Client: The target is the SiaC family regulatory phosphoprotein domain-containing protein from Chloracidobacterium.

Target sequence: MQTLYIEKTKATPRIAFDAATGILNMEGDSYPENAMHFYQPVLDWLSLYLIESFTPITLNFRLDYFNTSSSKCIITILEMVEHAVKAGRTVTLNWHYYEDDDDMREHGEEFAEDFSIPFKFVAIPS

Starting minibinder sequence: MRYKLTKKEYLEILEENKDDEIEIEILQVADLVFVFAFRKRLDKKGKLEEILLGYYKYDINELNQ

Backbone model:
């Protein structure tokens, strides 16, 4: 299965999902005009990856900002990953936030309350 | 604030916000269906603010049971 790479733009995050290592990175800003259009290939890739591989997953979120339409796509990713965790897959989720960004930290904490995924909160110096 | 709701909780949130502009968005991935509710309001600065109220999910196969 091939690695998924999507270059960062001003409005969309960098996607670097490495099938061989299980390291799945998402970083930058997310406010695409059509969130579903941007995220559909990400959701499709992840759906296939979770069926074909059992490699432990390290999921890294390093988002500077995401809008509400992007949050539904992020939630869908978390639901898919939670399903794999409940089936016995090893997953670690690293939620990165800038030290002075209380809102981003709170978003991660709210997601952690809804999902049975091991969250690690990683403060980034500003 | 928790976003993941039972269907009953989701319907309660819709009723609580019935006087607001509510947008419902449905997303399906394989057999899972997610039903999101968003509320649109103007913030104190007059900018349009879209707020996720919550979602519920169901498996299409469970409905066929």

Consultant: The structures and outcomes discussed here are all computed predictions, with no binding measurements behind them.

Client: What happens if the binder changes K to R at position 4 and L to W at position 32?

Consultant: The pair is predicted to boost binding and becomes the current lead. In a binder loop, R4 keeps lysine's salt bridges to the target's E79 and E82 and its contacts with D114. It adds a hydrogen bond to the D114 backbone and touches target F115. W32, on strand 2, makes no steady contact, nor does the leucine it replaces. Arginine's broader hydrogen-bonding group is a plausible explanation, though neither mutation is isolated.

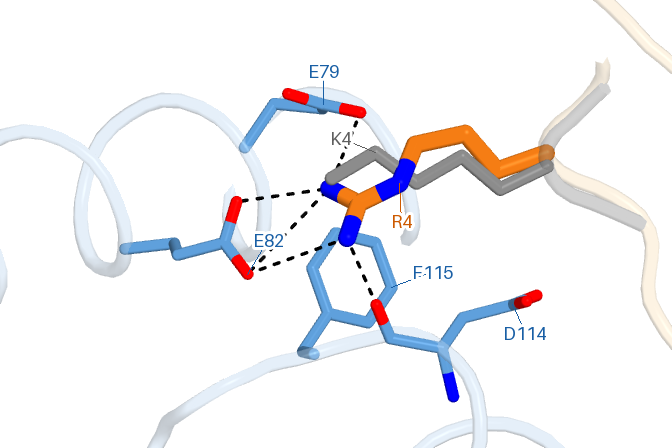
K to R at position 4, with the old side chain gray, the new one orange, and target E79, E82, D114 and F115 blue. Throughout, dashed lines are the polar contacts of just the one model drawn; the text follows the consensus of the predictions, so the two can differ.

Client: How about F to Y at position 34 with E to L at position 50?

Consultant: This variant is predicted to bind more weakly than the current lead. On strand 2, Y34 stays against target E79 but loses T76. On strand 3, L50 keeps the backbone hydrogen bond to target T68 and also rests against it, while binder Y3 gains contact with target E110. These contacts don't clearly explain the decline.

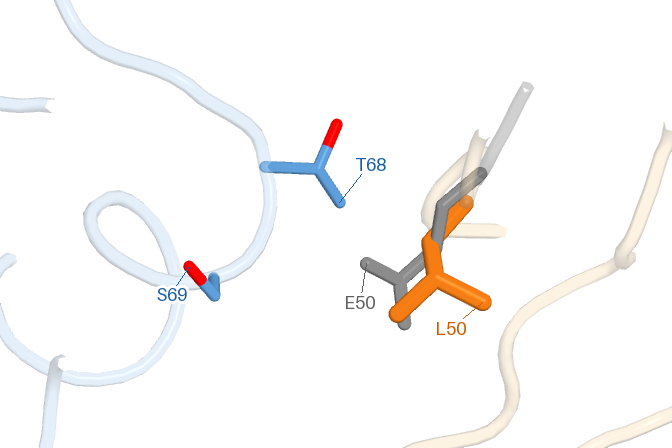
E to L at position 50, beside target T68 and S69.

Client: And Y to K at position 3 with E to K at position 25?

Consultant: Those are predicted to be strongly deleterious. On strand 1, E25 forms a salt bridge with target K72, and lysine replaces that attraction with a like charge, a likely cost. K3 retains the backbone hydrogen bond to target D114, but the surrounding loop loosens: R2 loses its salt bridge to D114, and R4 loses a backbone hydrogen bond there and its contact with target F115.

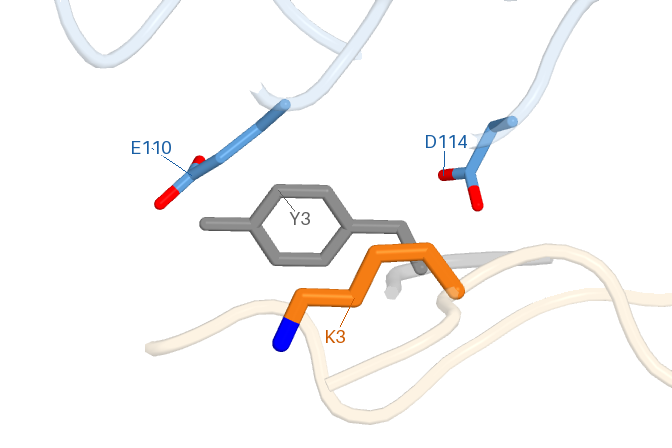
Y to K at position 3, near target E110 and D114.

Client: What about Y to H at position 3 and R to Y at position 4?

Consultant: The result is expected to be a much weaker binder. It has no reliable placement on the target, so its new contacts are unknown. Tyrosine cannot reproduce R4's salt bridges to target E79 and E82, which may matter, but H3 could also contribute.

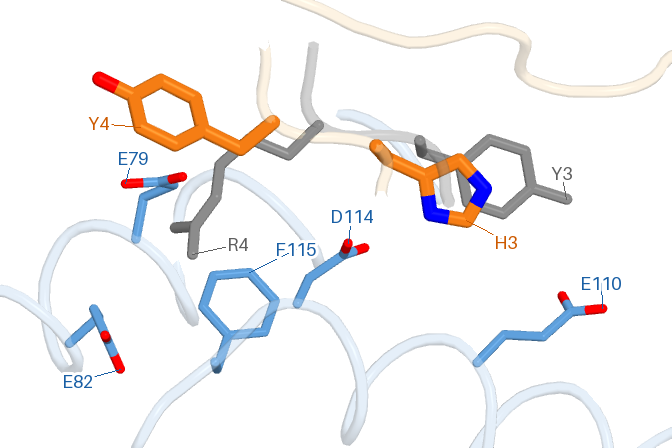
R to Y at position 4 and Y to H at position 3, with target E79, E82, E110, D114 and F115.

Client: Suppose F to Y at position 34 comes with I to T at position 51?

Consultant: That combination is predicted to be beneficial, and both mutations join the current lead. Y34 again touches target E79 and loses T76. T51 on strand 3 only grazes target T68, as isoleucine does, and binder Y3 gains packing and a hydrogen bond with target E110. Since Y34 appears in both a gain and a loss, its partner seems decisive: L50 may hurt, T51 may help, or both.

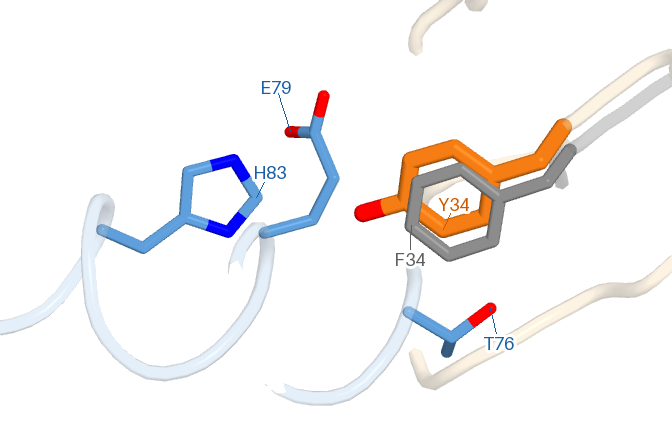
F to Y at position 34, among target T76, E79 and H83.

Client: What do E to D at position 25 and T to H at position 51 do?

Consultant: They are predicted to be neutral, so the current lead stays. Aspartate is shorter than glutamate but still forms the salt bridge to target K72, suggesting that charge matters more than reach here. H51 remains at the fringe of target T68.

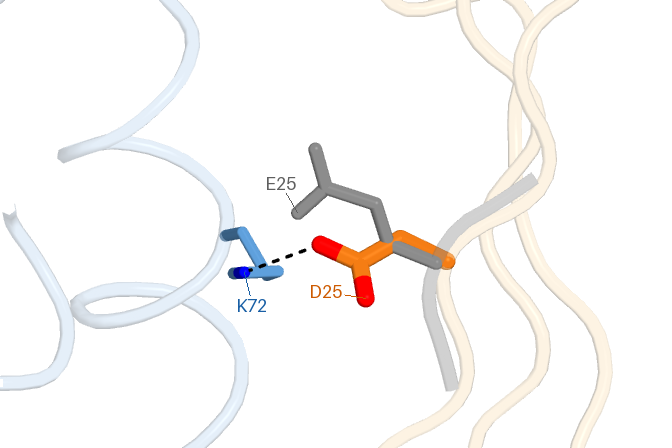
E to D at position 25, next to target K72.

Client: How does F to T at position 38 fare with K to Q at position 57?

Consultant: This variant is predicted to bind more tightly and becomes the current lead. On strand 2, T38 exchanges aromatic packing against target T68 and K72 for a hydrogen bond to K72. On strand 3, Q57 trades a salt bridge with target E79 for hydrogen bonds to E79 and H83, which suits an amide that can both donate and accept.

Elsewhere, binder E23 gains a salt bridge to K72, while V29 and Y34 reach target L43 and T76, respectively. R4 loses its bridge to target E82 but also escapes the like charge of target K86. Either mutation could drive the gain.

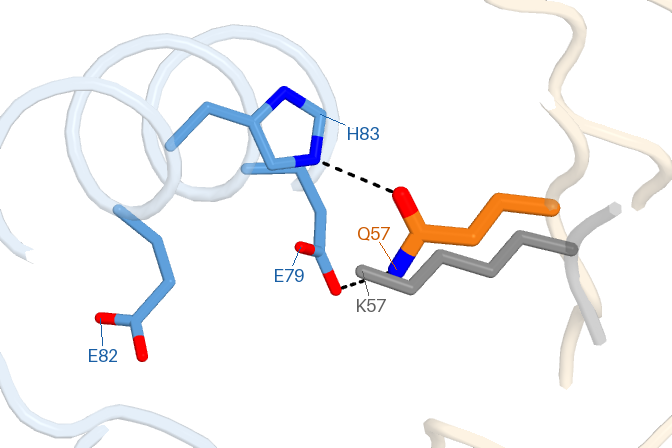
K to Q at position 57, with target E79, E82 and H83.

Client: What follows from Y to L at position 34 and Y to T at position 55?

Consultant: They are predicted to diminish binding sharply. L34 preserves the contacts with target T76 and E79. On strand 3, however, Y55 lies against target I75 and E79 and hydrogen-bonds to E79, whereas the small threonine scarcely reaches I75. Binder V29 also loses target L43. Removing the ring at 55 looks the likelier cause.

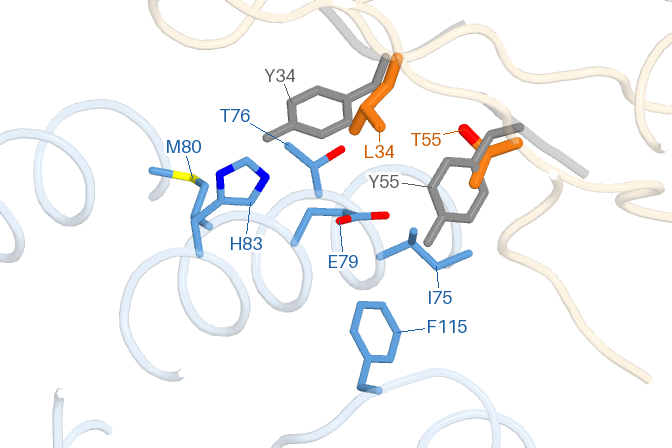
Y to L at position 34 and Y to T at position 55, with target I75, T76, E79, M80, H83 and F115.

Client: And L to H at position 27 with Y to F at position 55?

Consultant: Predicted binding is about unchanged, and neither is carried forward. On strand 1, H27 keeps leucine's contact with target M36, adds K72 and C73, and hydrogen-bonds to T76. F55 still covers target I75 and E79 but lacks the hydrogen bond. The ring therefore seems more important than its hydroxyl, although H27 could be offsetting a loss.

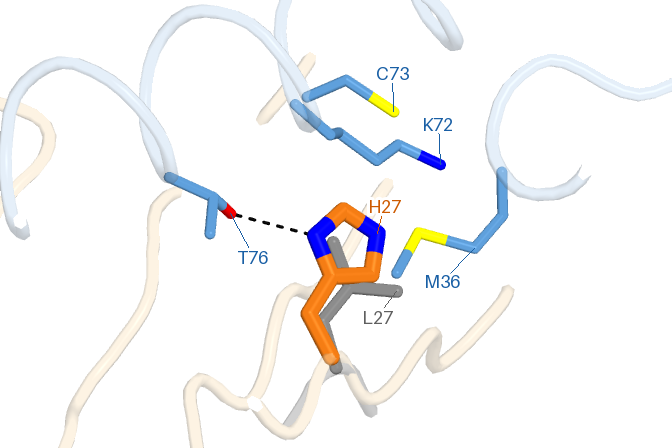
L to H at position 27, among target M36, K72, C73 and T76.

Client: What about R to Y at position 4 with L to Y at position 52?

Consultant: That variant is predicted to bind far more weakly, with no trustworthy bound arrangement. In the current lead, R4 engages target E79, D114 and F115, and L52 on strand 3 leans on target K72. Both variants containing Y4 fare badly, which points toward a need for arginine, though each carries another mutation.

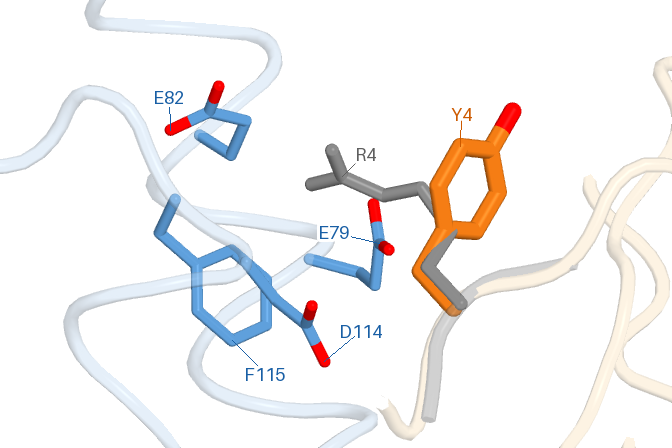
R to Y at position 4, with target E79, E82, D114 and F115.

Client: How do L to K at position 52 and Q to H at position 57 compare?

Consultant: They are predicted to be highly deleterious, and the binder's position is too uncertain to assign contacts. Lysine would put a positive charge where leucine touches target K72, and histidine may not reproduce glutamine's hydrogen bonds to target E79 and H83. Both explanations are inferences from the current lead.

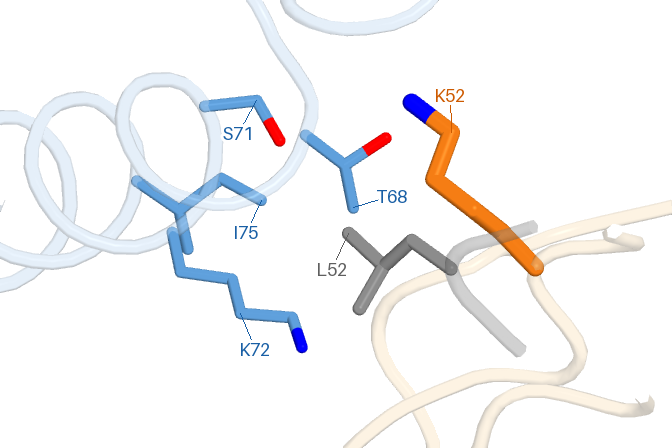
L to K at position 52, near target T68, S71, K72 and I75.

Client: What is the effect of E to D at position 23 and F to W at position 36?

Consultant: A much weaker binder is expected. On strand 1, the shorter D23 loses the salt bridge to target K72, unlike aspartate at position 25. On strand 2, W36 contacts target K72 and I75 just as phenylalanine does. Lost reach at 23 could be responsible, as could extra bulk at 36, though the contacts show no sign of the latter.

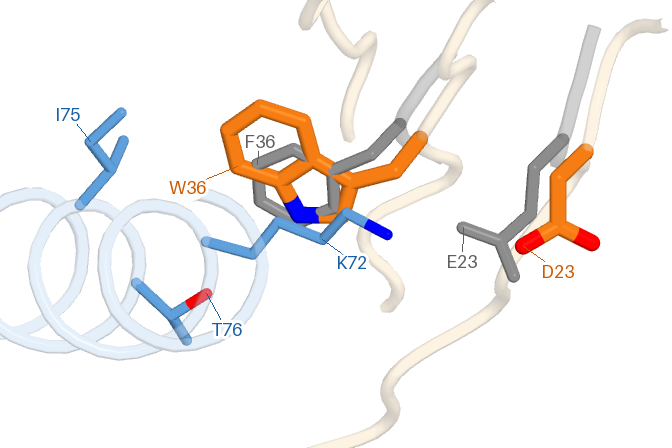
F to W at position 36 and E to D at position 23, with target K72, I75 and T76.

Client: And R to T at position 4 with Q to N at position 57?

Consultant: Together they are predicted to diminish binding greatly. T4 keeps a backbone hydrogen bond and packing with target D114, but loses arginine's additional bond there, the E79 salt bridge and the F115 contact. N57 reaches target E79 but no longer H83. Both side chains appear too short to span their sites.

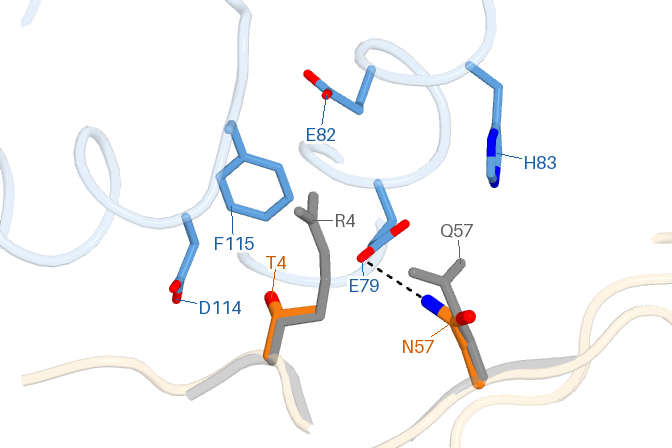
R to T at position 4 and Q to N at position 57, with target E79, E82, H83, D114 and F115.

Client: What comes of Y to R at position 3 and V to Y at position 29?

Consultant: The pair is predicted to be neutral, leaving the current lead in place. R3 swaps contact with target F111 for salt bridges to E110 and D114. On strand 1, Y29 keeps valine's contacts with target L43 and M80, extends to D44 and S47, and hydrogen-bonds to L43 and D44. Losses may cancel these gains: binder R4 and Q57 give up hydrogen bonds to the target's D114 backbone and H83, respectively, and L52 leaves target K72.

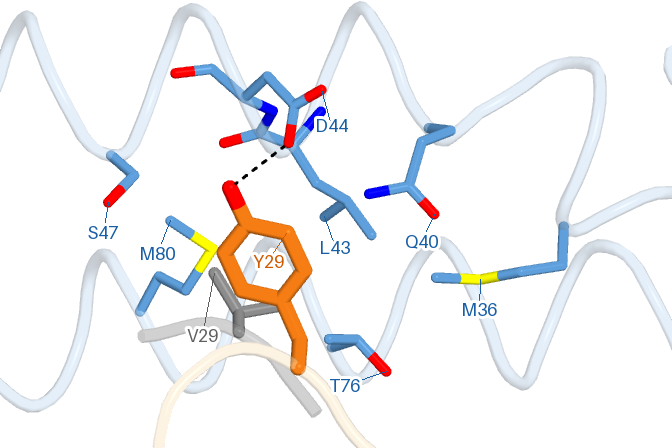
V to Y at position 29, with target M36, Q40, L43, D44, S47, T76 and M80.

Client: How about E to K at position 50 and L to F at position 52?

Consultant: This variant is predicted to bind much more weakly. K50 loses contact with target T68, while F52 spreads beyond K72 onto the target's T68 and I75. Meanwhile, binder F36 loses I75, E23 loses its K72 salt bridge, and Y3 leaves target F111. The larger ring may displace its neighbors, or the charge reversal may be unfavorable near K72.

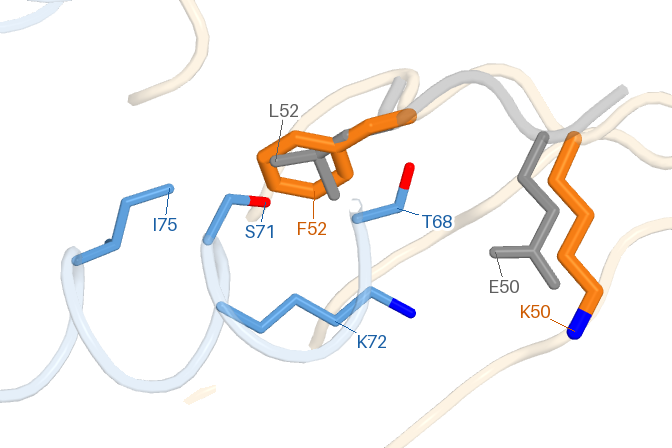
L to F at position 52 and E to K at position 50, with target T68, S71, K72 and I75.

Client: What happens with Y to A at position 3 and E to L at position 23?

Consultant: They are predicted to be deleterious. A3 retains the backbone hydrogen bond to target D114, which needs no particular side chain, but loses contact with F111. The uncharged L23 merely brushes target K72. Losing that salt bridge again accompanies a decline, although the missing ring may share the blame.

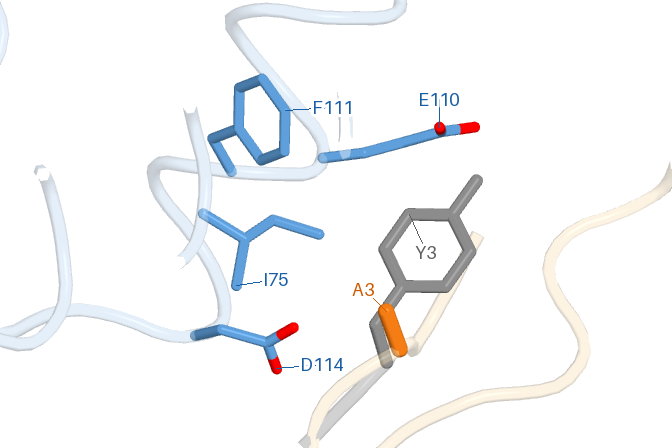
Y to A at position 3, near target I75, E110, F111 and D114.

Client: And T to F at position 38 with Q to S at position 57?

Consultant: That is expected to be a weaker binder. F38 restores packing against target T68 and K72 at the expense of threonine's hydrogen bond, and the short S57 has no lasting target contact. The links from binder E23 to target K72 and from V29 to target L43 also disappear. This supports T38 and Q57 as a pair without separating their effects.

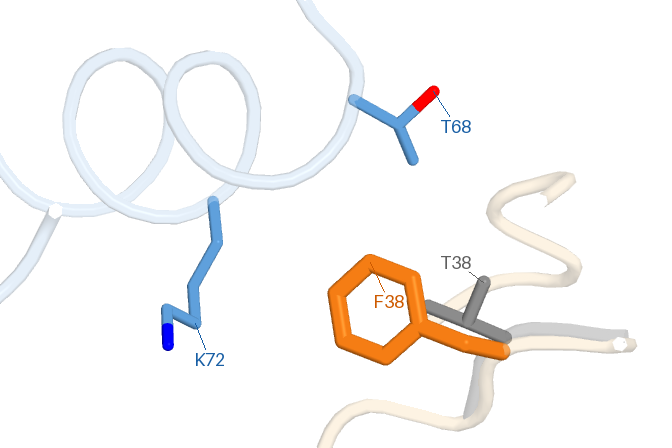
T to F at position 38, beside target T68 and K72.

Client: What do V to S at position 29 and F to K at position 36 give?

Consultant: They are predicted to diminish binding severely, and no dependable complex emerges. V29 normally sits against target L43 and M80, and F36 against target K72 and I75. Polar replacements probably suit these greasy contacts poorly, and lysine may also repel K72.

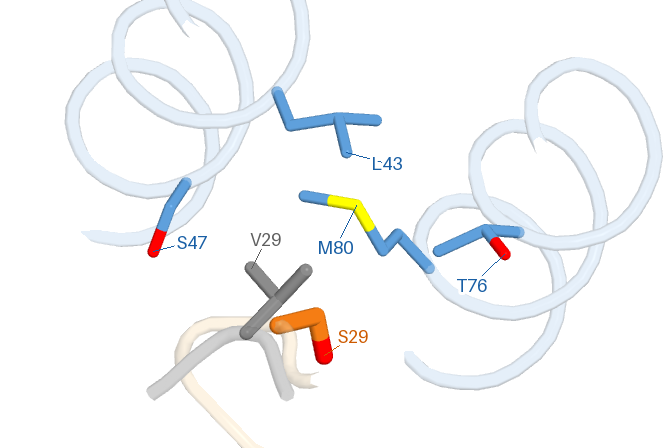
V to S at position 29, with the variant overlaid on the current lead's pose, near target L43, S47, T76 and M80.

Client: What about R to A at position 4 and F to T at position 36?

Consultant: These are predicted to be strongly deleterious, with the binding geometry unresolved. Alanine cannot supply arginine's salt bridge to target E79, and threonine offers far less surface than phenylalanine to target K72 and I75. Either loss might account for the result.

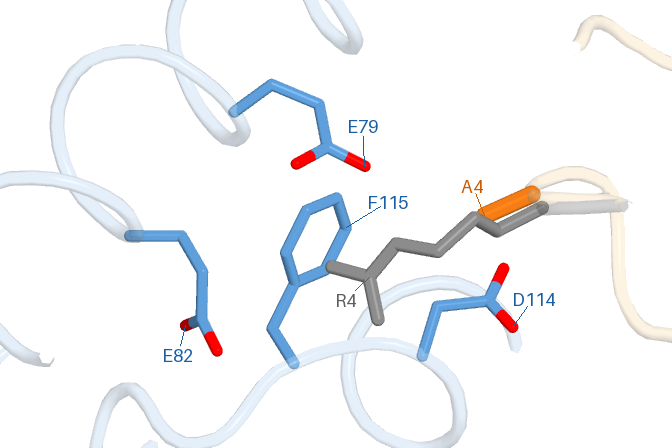
R to A at position 4, with the variant superimposed on the current lead's pose, near target E79, E82, D114 and F115.

Client: Which design comes out best overall?

Consultant: The current lead, which is predicted to bind far more tightly than the start and has a confidently modelled interface. It carries K to R at position 4, L to W at position 32, F to Y at position 34, F to T at position 38, I to T at position 51 and K to Q at position 57.

Final sequence: MRYRLTKKEYLEILEENKDDEIEIEILQVADWVYVFATRKRLDKKGKLEETLLGYYQYDINELNQ

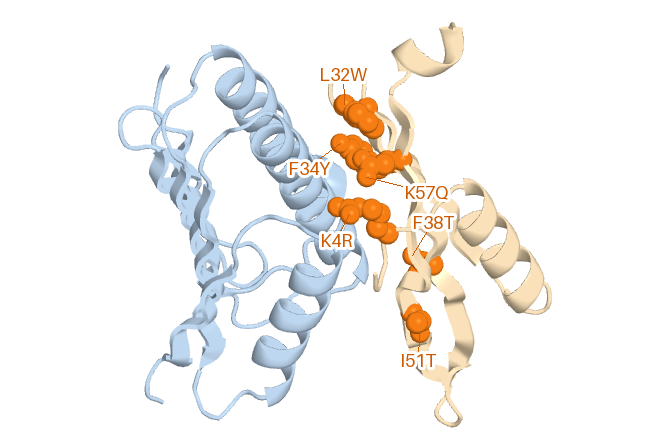
The final complex, with the target pale blue, the binder pale orange, and side chains that differ from the start as orange spheres.

Client: So what does this target want from a binder?

Consultant: The predictions favor a sheet that lays hydrophobic side chains across the target's helices, with polar partners for the charged residues there. Because the mutations come in pairs, each position's preference is an inference.

In the binder's loop, arginine is favored at 4, spanning target E79, D114 and F115, while position 3 bonds to D114 through its backbone and seems more tolerant. Around target K72, the favored binder residues are glutamate at 23, either acid at 25, threonine at 38 and leucine at 52. Phenylalanine at 36 and an aromatic ring at 55 cover target I75. Binder L27 and V29 meet the hydrophobic patch of target M36, L43 and M80, and Y34 lies against target T76 and E79. Glutamine at 57 links target E79 and H83, and binder W32 also touches H83.

The predictions argue against positive charge near target K72, shorter side chains at binder positions 4, 23 and 57, and removing the rings at 36 and 55. Extra bulk at 36 or 52 also looks risky, and added contacts bring no predicted benefit in these variants when they cost the binder its existing hold around K72.